Fitting a helical minibinder to a DUF3841 domain

How does a small helical protein hold a surface that mixes aromatic rings with charges of both signs? That is the problem posed by this DUF3841 domain-containing protein from Hyphomicrobiales, where burying a nonpolar patch also means finding partners for the polar groups beside it. All the structures and binding effects here come from computation, not measurement.

The target: MRLWTIQTKAAWDDLNKQGTLRATRQHQSEDWPDAYEWITGQLTKRIGPPPHKDAAPLWGWAQYAGEDKKRPDIRRLRHYWSPGVHVMIECDLPDSDVMLSDYDAWHIALNHSYLELTAEELESYLADRQRYDRQPTQERLDDLRQRYYRSWERIIDMHELTEPDWHPMQKKSVQACFWELKLTDVKSAKQFSAKARQA

The starting binder: MSEETRELMRQILKILEEAINDTPDLEDRARLHKVYTKHKRVFYTRGDDEQVKNVVREVREVMREIVEDIEELEEVADELL

Structure prediction before any mutation:
């Protein structure tokens, strides 16, 4: 599978020195801990155990803004990273090592929201949530939590997101999660400089 | 919800979809998704006038903070508010 991953210059240098790049949980965003813990658990479930107990996913693009097998446009993206030198890495990974996700559906998990397939499913979920909120029990709280975590699996099982008006398919981006990048899987690398976002 | 209101709400959905597509920043894109989801839910559940006005005000506030050119949104929102 062809992927593009953006890494810091330091991470690129480590890959070249060590032959393998892996991420740790220390470098994950603290802004959305539930969503990132959930997707790390999904990666374990779907492609296999983490290489160590503090492992975090590496991230890449399989498809960016509706463009399959094309390098993402760095000019559009360079103003949104931390300042410094970054590397756009093109790589090929075995399909079995990669978990794909719908980038826009992923934002539903970031927002800690239910990912409904249809208006009818939404109405059913909201009716139950409203009823449960009036008389909460631990069992009802657990049911709601289980239901929205199960709904997030559609972020990965993205073939279920078929309603065009509810889940628009135009210019879709598909992200990839994987445990490690080997230097031998690298096809090309292009450095770019990111600047701090100005007001 | 009248047919006129429904058409204006649909226009706002399209405006939000384009804004999301043009906003690569994860935090900003997540904020746009939050109001898009609320707006979509009001639209498809045929919310009342108060629900429509509340979500349109929230959409406009978020769009003003994130998106540089929102002239089209302001015109549509003014017709609903």
């Amino acid at each position: 599978m062809r992927l593009w991953t953006i890494q810091t210059k330091a991470a690129w240098d480590d890959l070249n020195k060590q032959g393998t790049l892996r991420a740790t949980r220390q470098h994950q965003s603290e802004d959305w801990p539930d969503a990132y813990e959930w997707i790390t658990g999904q990666l374990t479930k779907r492609i296999g155990p983490p290489p160590h107990k503090d492992a975090a996913p590496l991230w890449g693009w399989a498809q960016y803004a509706g463009e399959d097998k094309k390098r993402p446009d760095i000019r559009r993206l360079r103003h949104y990273w931390s300042p410094g030198v970054h590397v756009m890495i093109e790589c090929d990974l075995p399909d079995s090592d990669v978990m794909l996700s719908d980038y826009d559906a992923w934002h539903i998990a970031l927002n800690h929201s239910y990912l409904e397939l249809t208006a009818e499913e939404l109405e059913s979920y909201l009716a139950d949530r409203q009823r449960y909120d009036r008389q909460p029990t631990q069992e009802r709280l657990d049911d709601l939590r289980q239901r929205y975590y199960r709904s997030w699996e559609r972020i990965i099982d993205m073939h279920e997101l078929t309603e065009p008006d509810w889940h628009p398919m135009q210019k879709k981006s598909v992200q990839a999660c994987f445990w490690e990048l080997k230097l031998t899987d690298v096809k090309s690398a292009k450095q770019f400089s990111a600047k701090a976002r100005q007001a | 919800m009248s047919e006129e209101t429904r058409e204006l709400m649909r226009q706002i959905l399209k405006i939000l979809e384009e804004a999301i597509n043009d906003t690569p920043d994860l935090e900003d894109r997540a904020r746009l998704h939050k109001v898009y989801t609320k707006h979509k839910r009001v639209f498809y559940t045929r919310g009342d006038d108060e629900q429509v006005k509340n979500v349109v005000r929230e959409v406009r506030e978020v769009m003003r903070e994130i998106v540089e050119d929102i002239e089209e949104l302001e015109e549509v929102a003014d017709e609903l508010l």

The binder presents mainly its second helix and the loop leading into it. Each step makes one change to the reference, the best design so far.

We begin with R41Y, and with it in place the binder is predicted to bind far worse. In helix 2, arginine makes a salt bridge with target E116, hydrogen-bonds to S113 and the Y114 backbone, and rests against L122. Tyrosine has neither its charge nor its flexibility. The binder docks differently, with the ring against target D104, I108, H167 and P168.

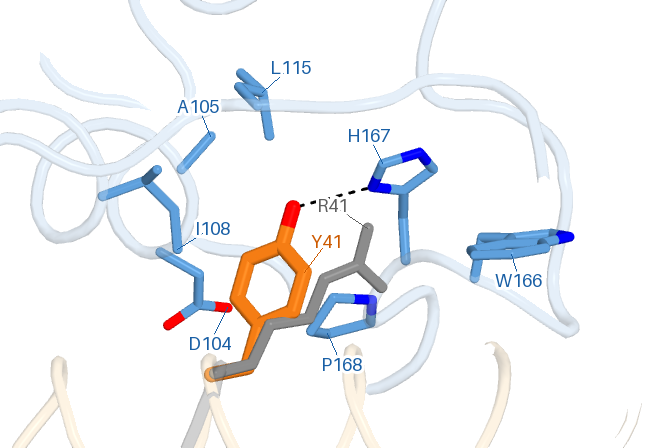
R41Y (old side chain gray, new orange, target blue) near target D104, I108, H167 and P168, with the old binder laid onto the new pose. These views use one predicted model apiece and draw its polar contacts as dashes; only those that persist from model to model count as bonds in the text.

In the presence of R41E, predicted binding appears greatly diminished. Glutamate finds target R129 and L126 but gives up all of arginine's partners, and binder K40 leaves the target W166 backbone and pairs with E116. The new salt bridges apparently cannot replace the original network.

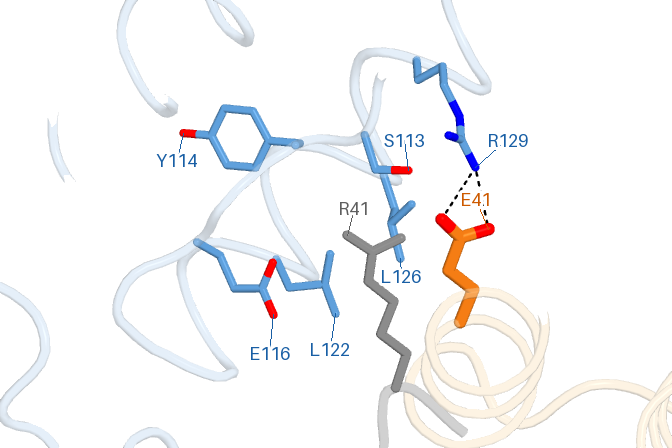
R41E with target E116, L122, L126 and R129.

The modeled complex suggests that E27D loosens binding. Both acids, early in helix 2, lie against target W32, but the shorter aspartate puts its charge close to target D31. Repulsion is a likely cost.

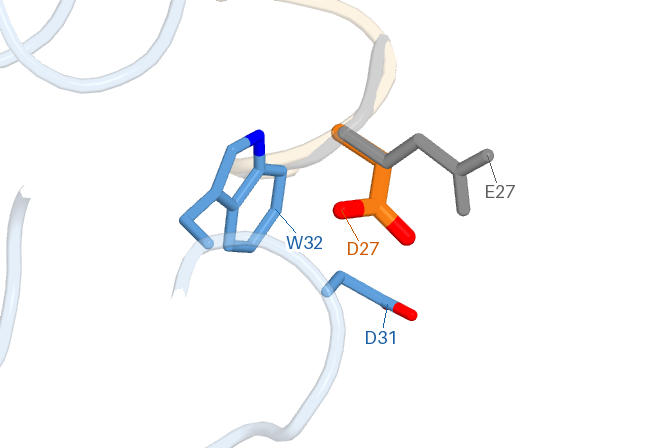
E27D beside target D31 and W32.

With A30V in place, the binder is expected to bind much worse. Alanine sits in helix 2, its backbone hydrogen-bonded to target N111. Valine yields no reliable docked structure, so we can only infer that its branched side chain fits this close approach poorly.

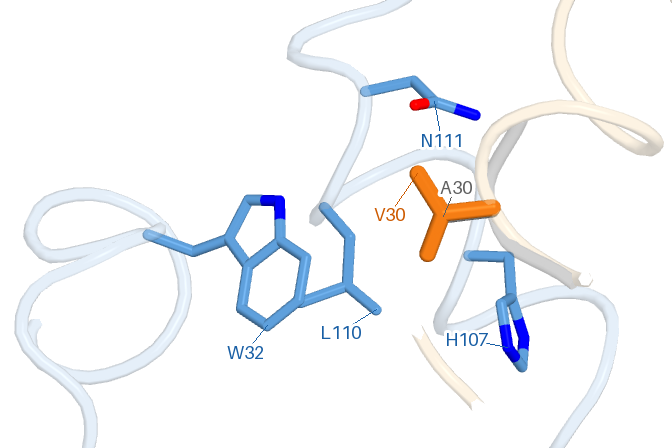
A30V laid onto the earlier pose, near target W32, H107, L110 and N111.

In the presence of N21E, computed binding appears enhanced. Near the end of helix 1, asparagine contacts target R76 through a backbone hydrogen bond. Glutamate reaches the backbone of target Q170 and K171, whose amide groups could suit a carboxylate. This design becomes the reference.

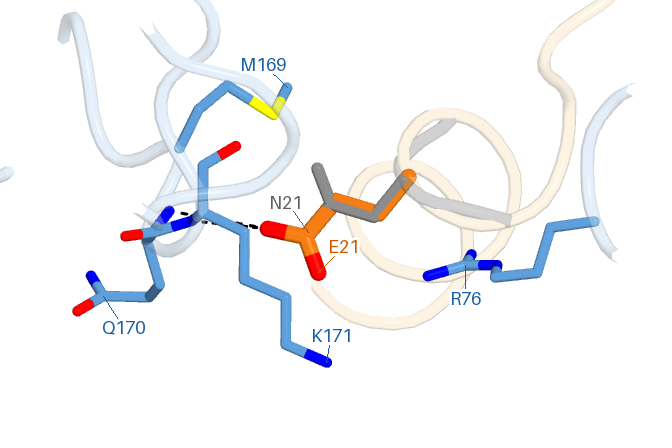
N21E with target R76, Q170 and K171.

The model suggests that L26R weakens binding. Leucine, at the start of helix 2, nestles among target W32, H107 and L110. With arginine the binder adopts another pose, and the side chain only grazes target E120. That largely nonpolar patch probably makes a poor home for a charge.

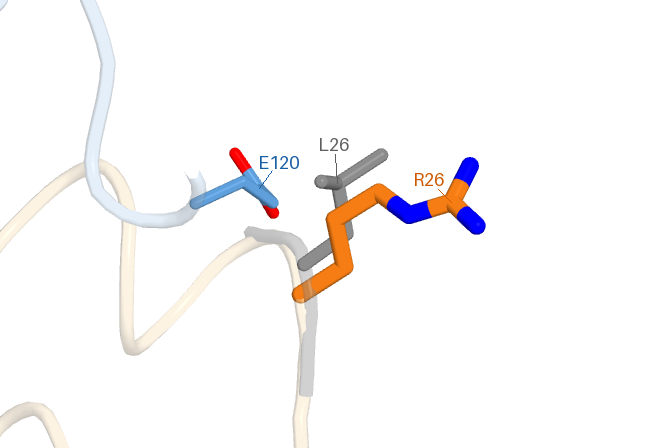
L26R near target E120, with the old binder laid onto the new pose.

With A30P in place, predicted binding is about the same. Proline keeps the backbone bond to target N111 and adds contact with H107, while binder L26 loses touch with H107 and L110. The two effects may cancel, and we keep alanine.

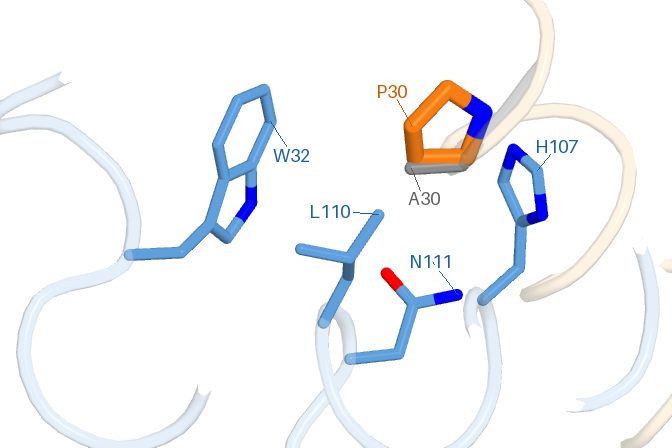
A30P among target W32, H107, L110 and N111.

In the presence of R41I, modeled binding falls sharply. Isoleucine cannot supply arginine's salt bridge to target E116 or its side-chain hydrogen bonds. No dependable pose emerges, so we have no new contacts to examine.

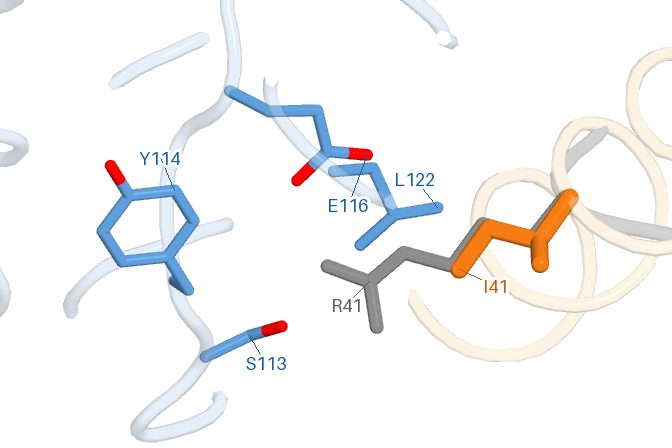
R41I laid onto the earlier pose, near target S113, Y114, E116 and L122.

The modeled complex suggests that E17A loosens binding greatly. This helix 1 glutamate lies against target P168 and M169, whereas alanine just brushes M169. That modest loss of contact does not by itself explain so large an effect.

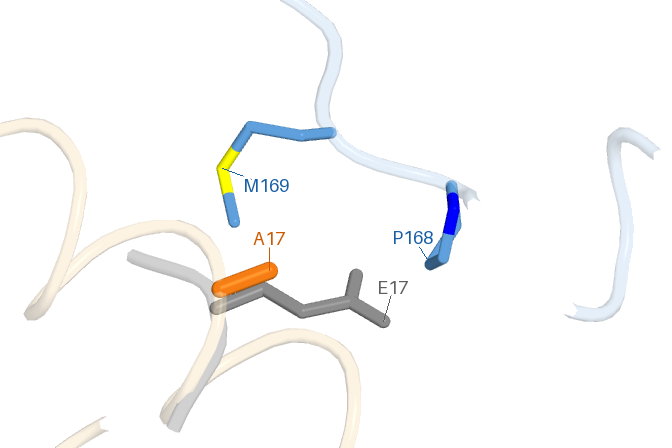
E17A beside target P168 and M169.

With T37Q in place, the binder is predicted to bind better. Threonine, midway along helix 2, hardly reaches target I108 and S113. The longer glutamine hydrogen-bonds to target S113, E116 and the Y114 backbone, apparently reinforcing the polar patch that binder R41 uses. The reference now carries N21E/T37Q.

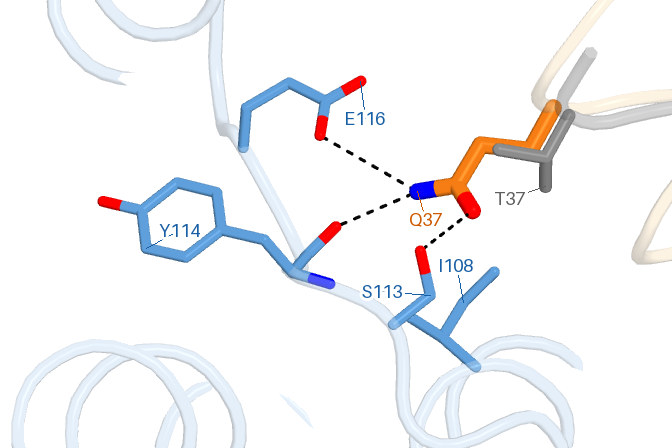
T37Q with target I108, S113, Y114 and E116.

In the presence of R41N, computed binding appears much diminished. Short, neutral asparagine touches target L126 and loses Y114, E116 and L122. Binder Q37 also loses all its hydrogen bonds to the patch, which suggests that arginine holds its neighbor in position.

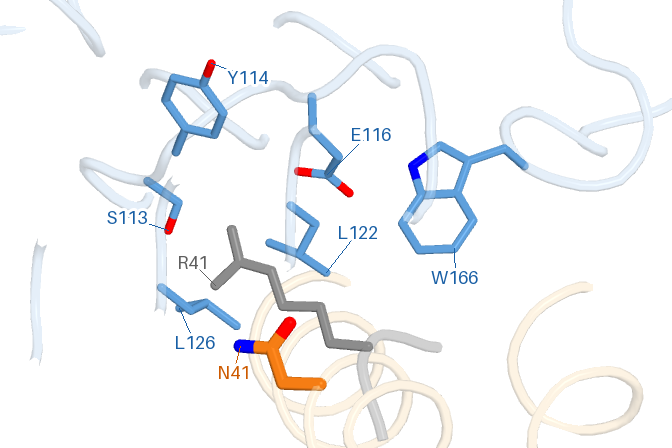
R41N with target Y114, E116, L122 and L126.

The model suggests that E27Y leaves binding essentially unchanged. Tyrosine keeps glutamate's contact with target W32, and also lies against D31 and hydrogen-bonds to it. The added contacts bring no clear benefit, so glutamate stays.

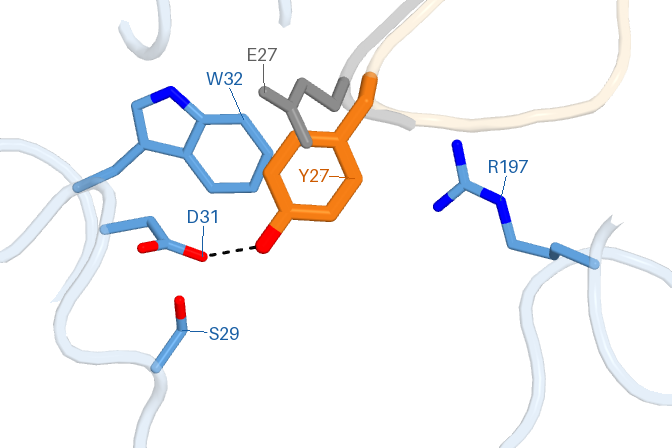
E27Y beside target D31 and W32.

With R29V in place, the binder is expected to bind far worse. This helix 2 arginine lies along target Y103 and H107 and forms a salt bridge with D104. Valine holds no lasting contact, the pose shifts, and binder P24 and D25 leave target Y80 while binder L26 leaves H107. Arginine's reach and charge seem to anchor this whole end.

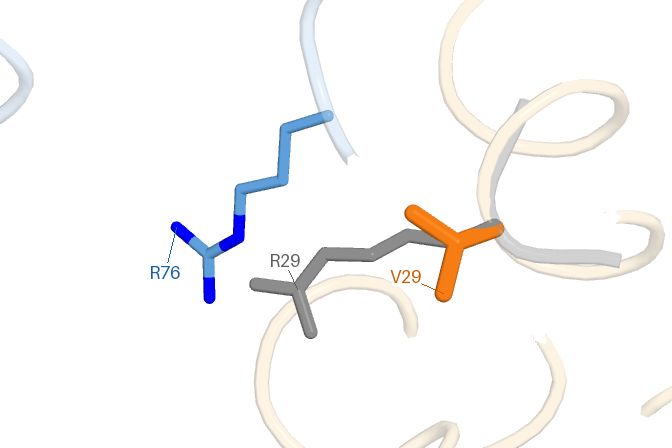
R29V with target R76, the old binder laid onto the new pose.

In the presence of P24Y, predicted binding appears unaffected. The loop proline rests on target Y80. Tyrosine keeps that contact and adds packing and a hydrogen bond with target R76, but binder E21 loses the backbone bond it makes to R76 in the current reference. This looks like an even trade, and proline stays.

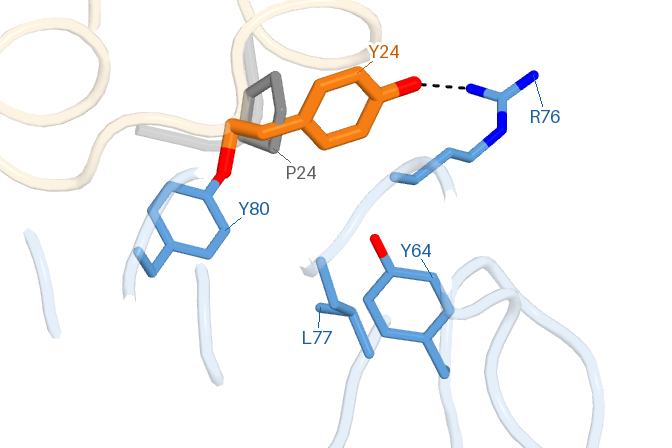
P24Y with target R76 and Y80.

The modeled complex suggests that E17I weakens binding severely. Glutamate only skims target P168 in this reference, while isoleucine packs against both P168 and M169. Elsewhere, binder Q37 loses its bond to target E116 and binder E27 comes near target D31. Since alanine also fares badly, glutamate may contribute something these contacts do not reveal.

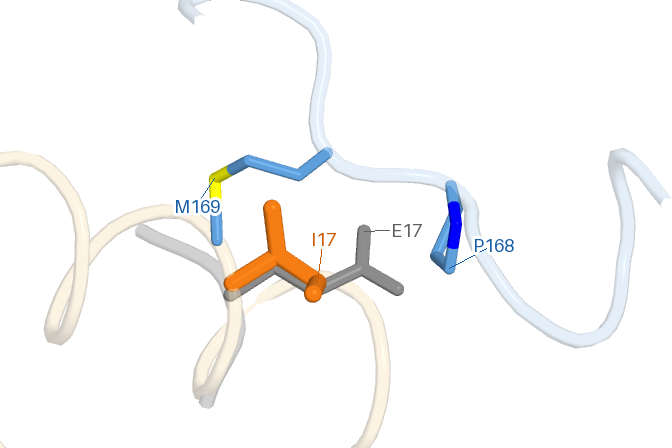
E17I beside target P168 and M169.

With L26I in place, computed binding is about the same. Isoleucine retains target W32 and L110, though it loses H107 and binder E27 moves close to target D31. A similarly sized hydrocarbon seems sufficient, and we keep leucine.

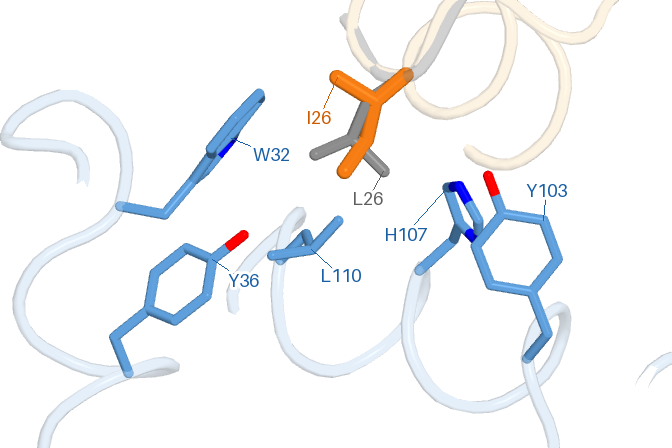
L26I among target W32, H107 and L110.

In the presence of E27R, predicted binding appears unchanged. Arginine, like glutamate, lies against target W32, and it adds a salt bridge with D31. That pairing may gain little over contact with water, and the change is not kept.

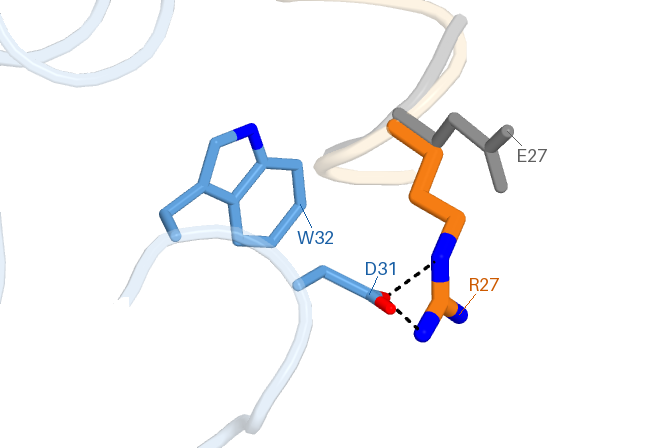
E27R beside target D31 and W32.

The model suggests that A30V, now on the N21E/T37Q reference, loosens binding greatly. Alanine's backbone bond to target N111 again gives way to no reliable pose. Because proline is tolerated, the difficulty may be valine's particular shape more than its size.

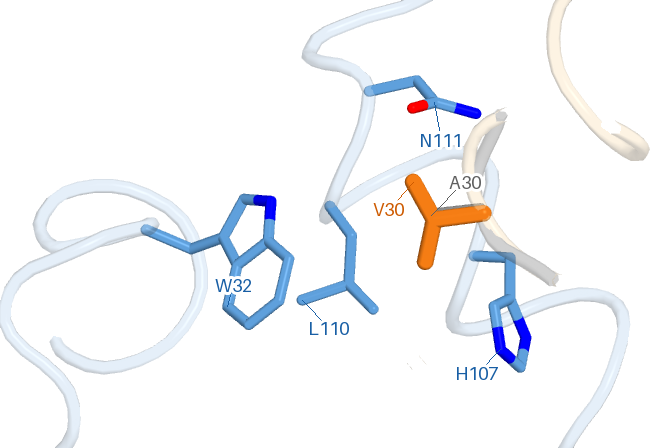
A30V laid onto the preceding pose, near target W32, H107, L110 and N111.

The best design overall is N21E/T37Q, predicted to bind better than the start, with a confidently modeled interface: MSEETRELMRQILKILEEAIEDTPDLEDRARLHKVYQKHKRVFYTRGDDEQVKNVVREVREVMREIVEDIEELEEVADELL

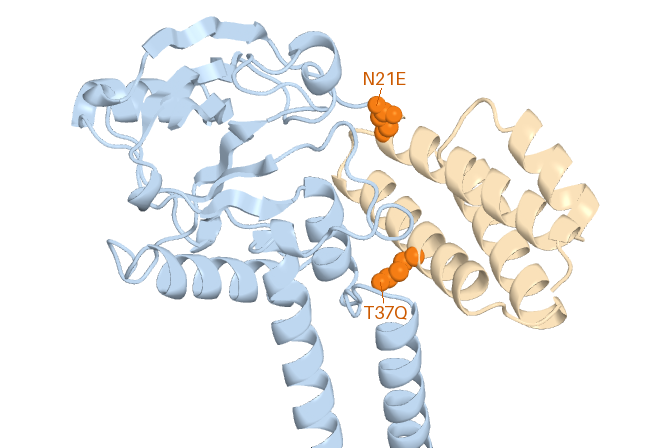
The final complex, with the target pale blue, the binder pale orange and the side chains changed by N21E/T37Q as orange spheres.

So what does this target want? The predictions favor two arginine anchors on the binder's second helix: R29 at target D104, Y103 and H107, and R41 at target E116, Y114 and L122. Every replacement tried at either is very costly. They also favor glutamine at binder position 37, long enough to share the polar patch with R41, and leucine or isoleucine at 26 against target W32 and L110.

On helix 1, the predictions favor glutamate at 17 and 21, although the contacts leave 17 unexplained, and the final model shows E21 bonded only through backbone to target R76. Binder H33, K40 and Y44 also contact the target but go untested.

There is latitude at binder position 24 for proline or tyrosine, at 27 for glutamate, tyrosine or arginine, and at 30 for alanine or proline. The predictions argue against arginine at 26, aspartate at 27 and valine at 30, and against assuming that an extra contact alone makes a better design.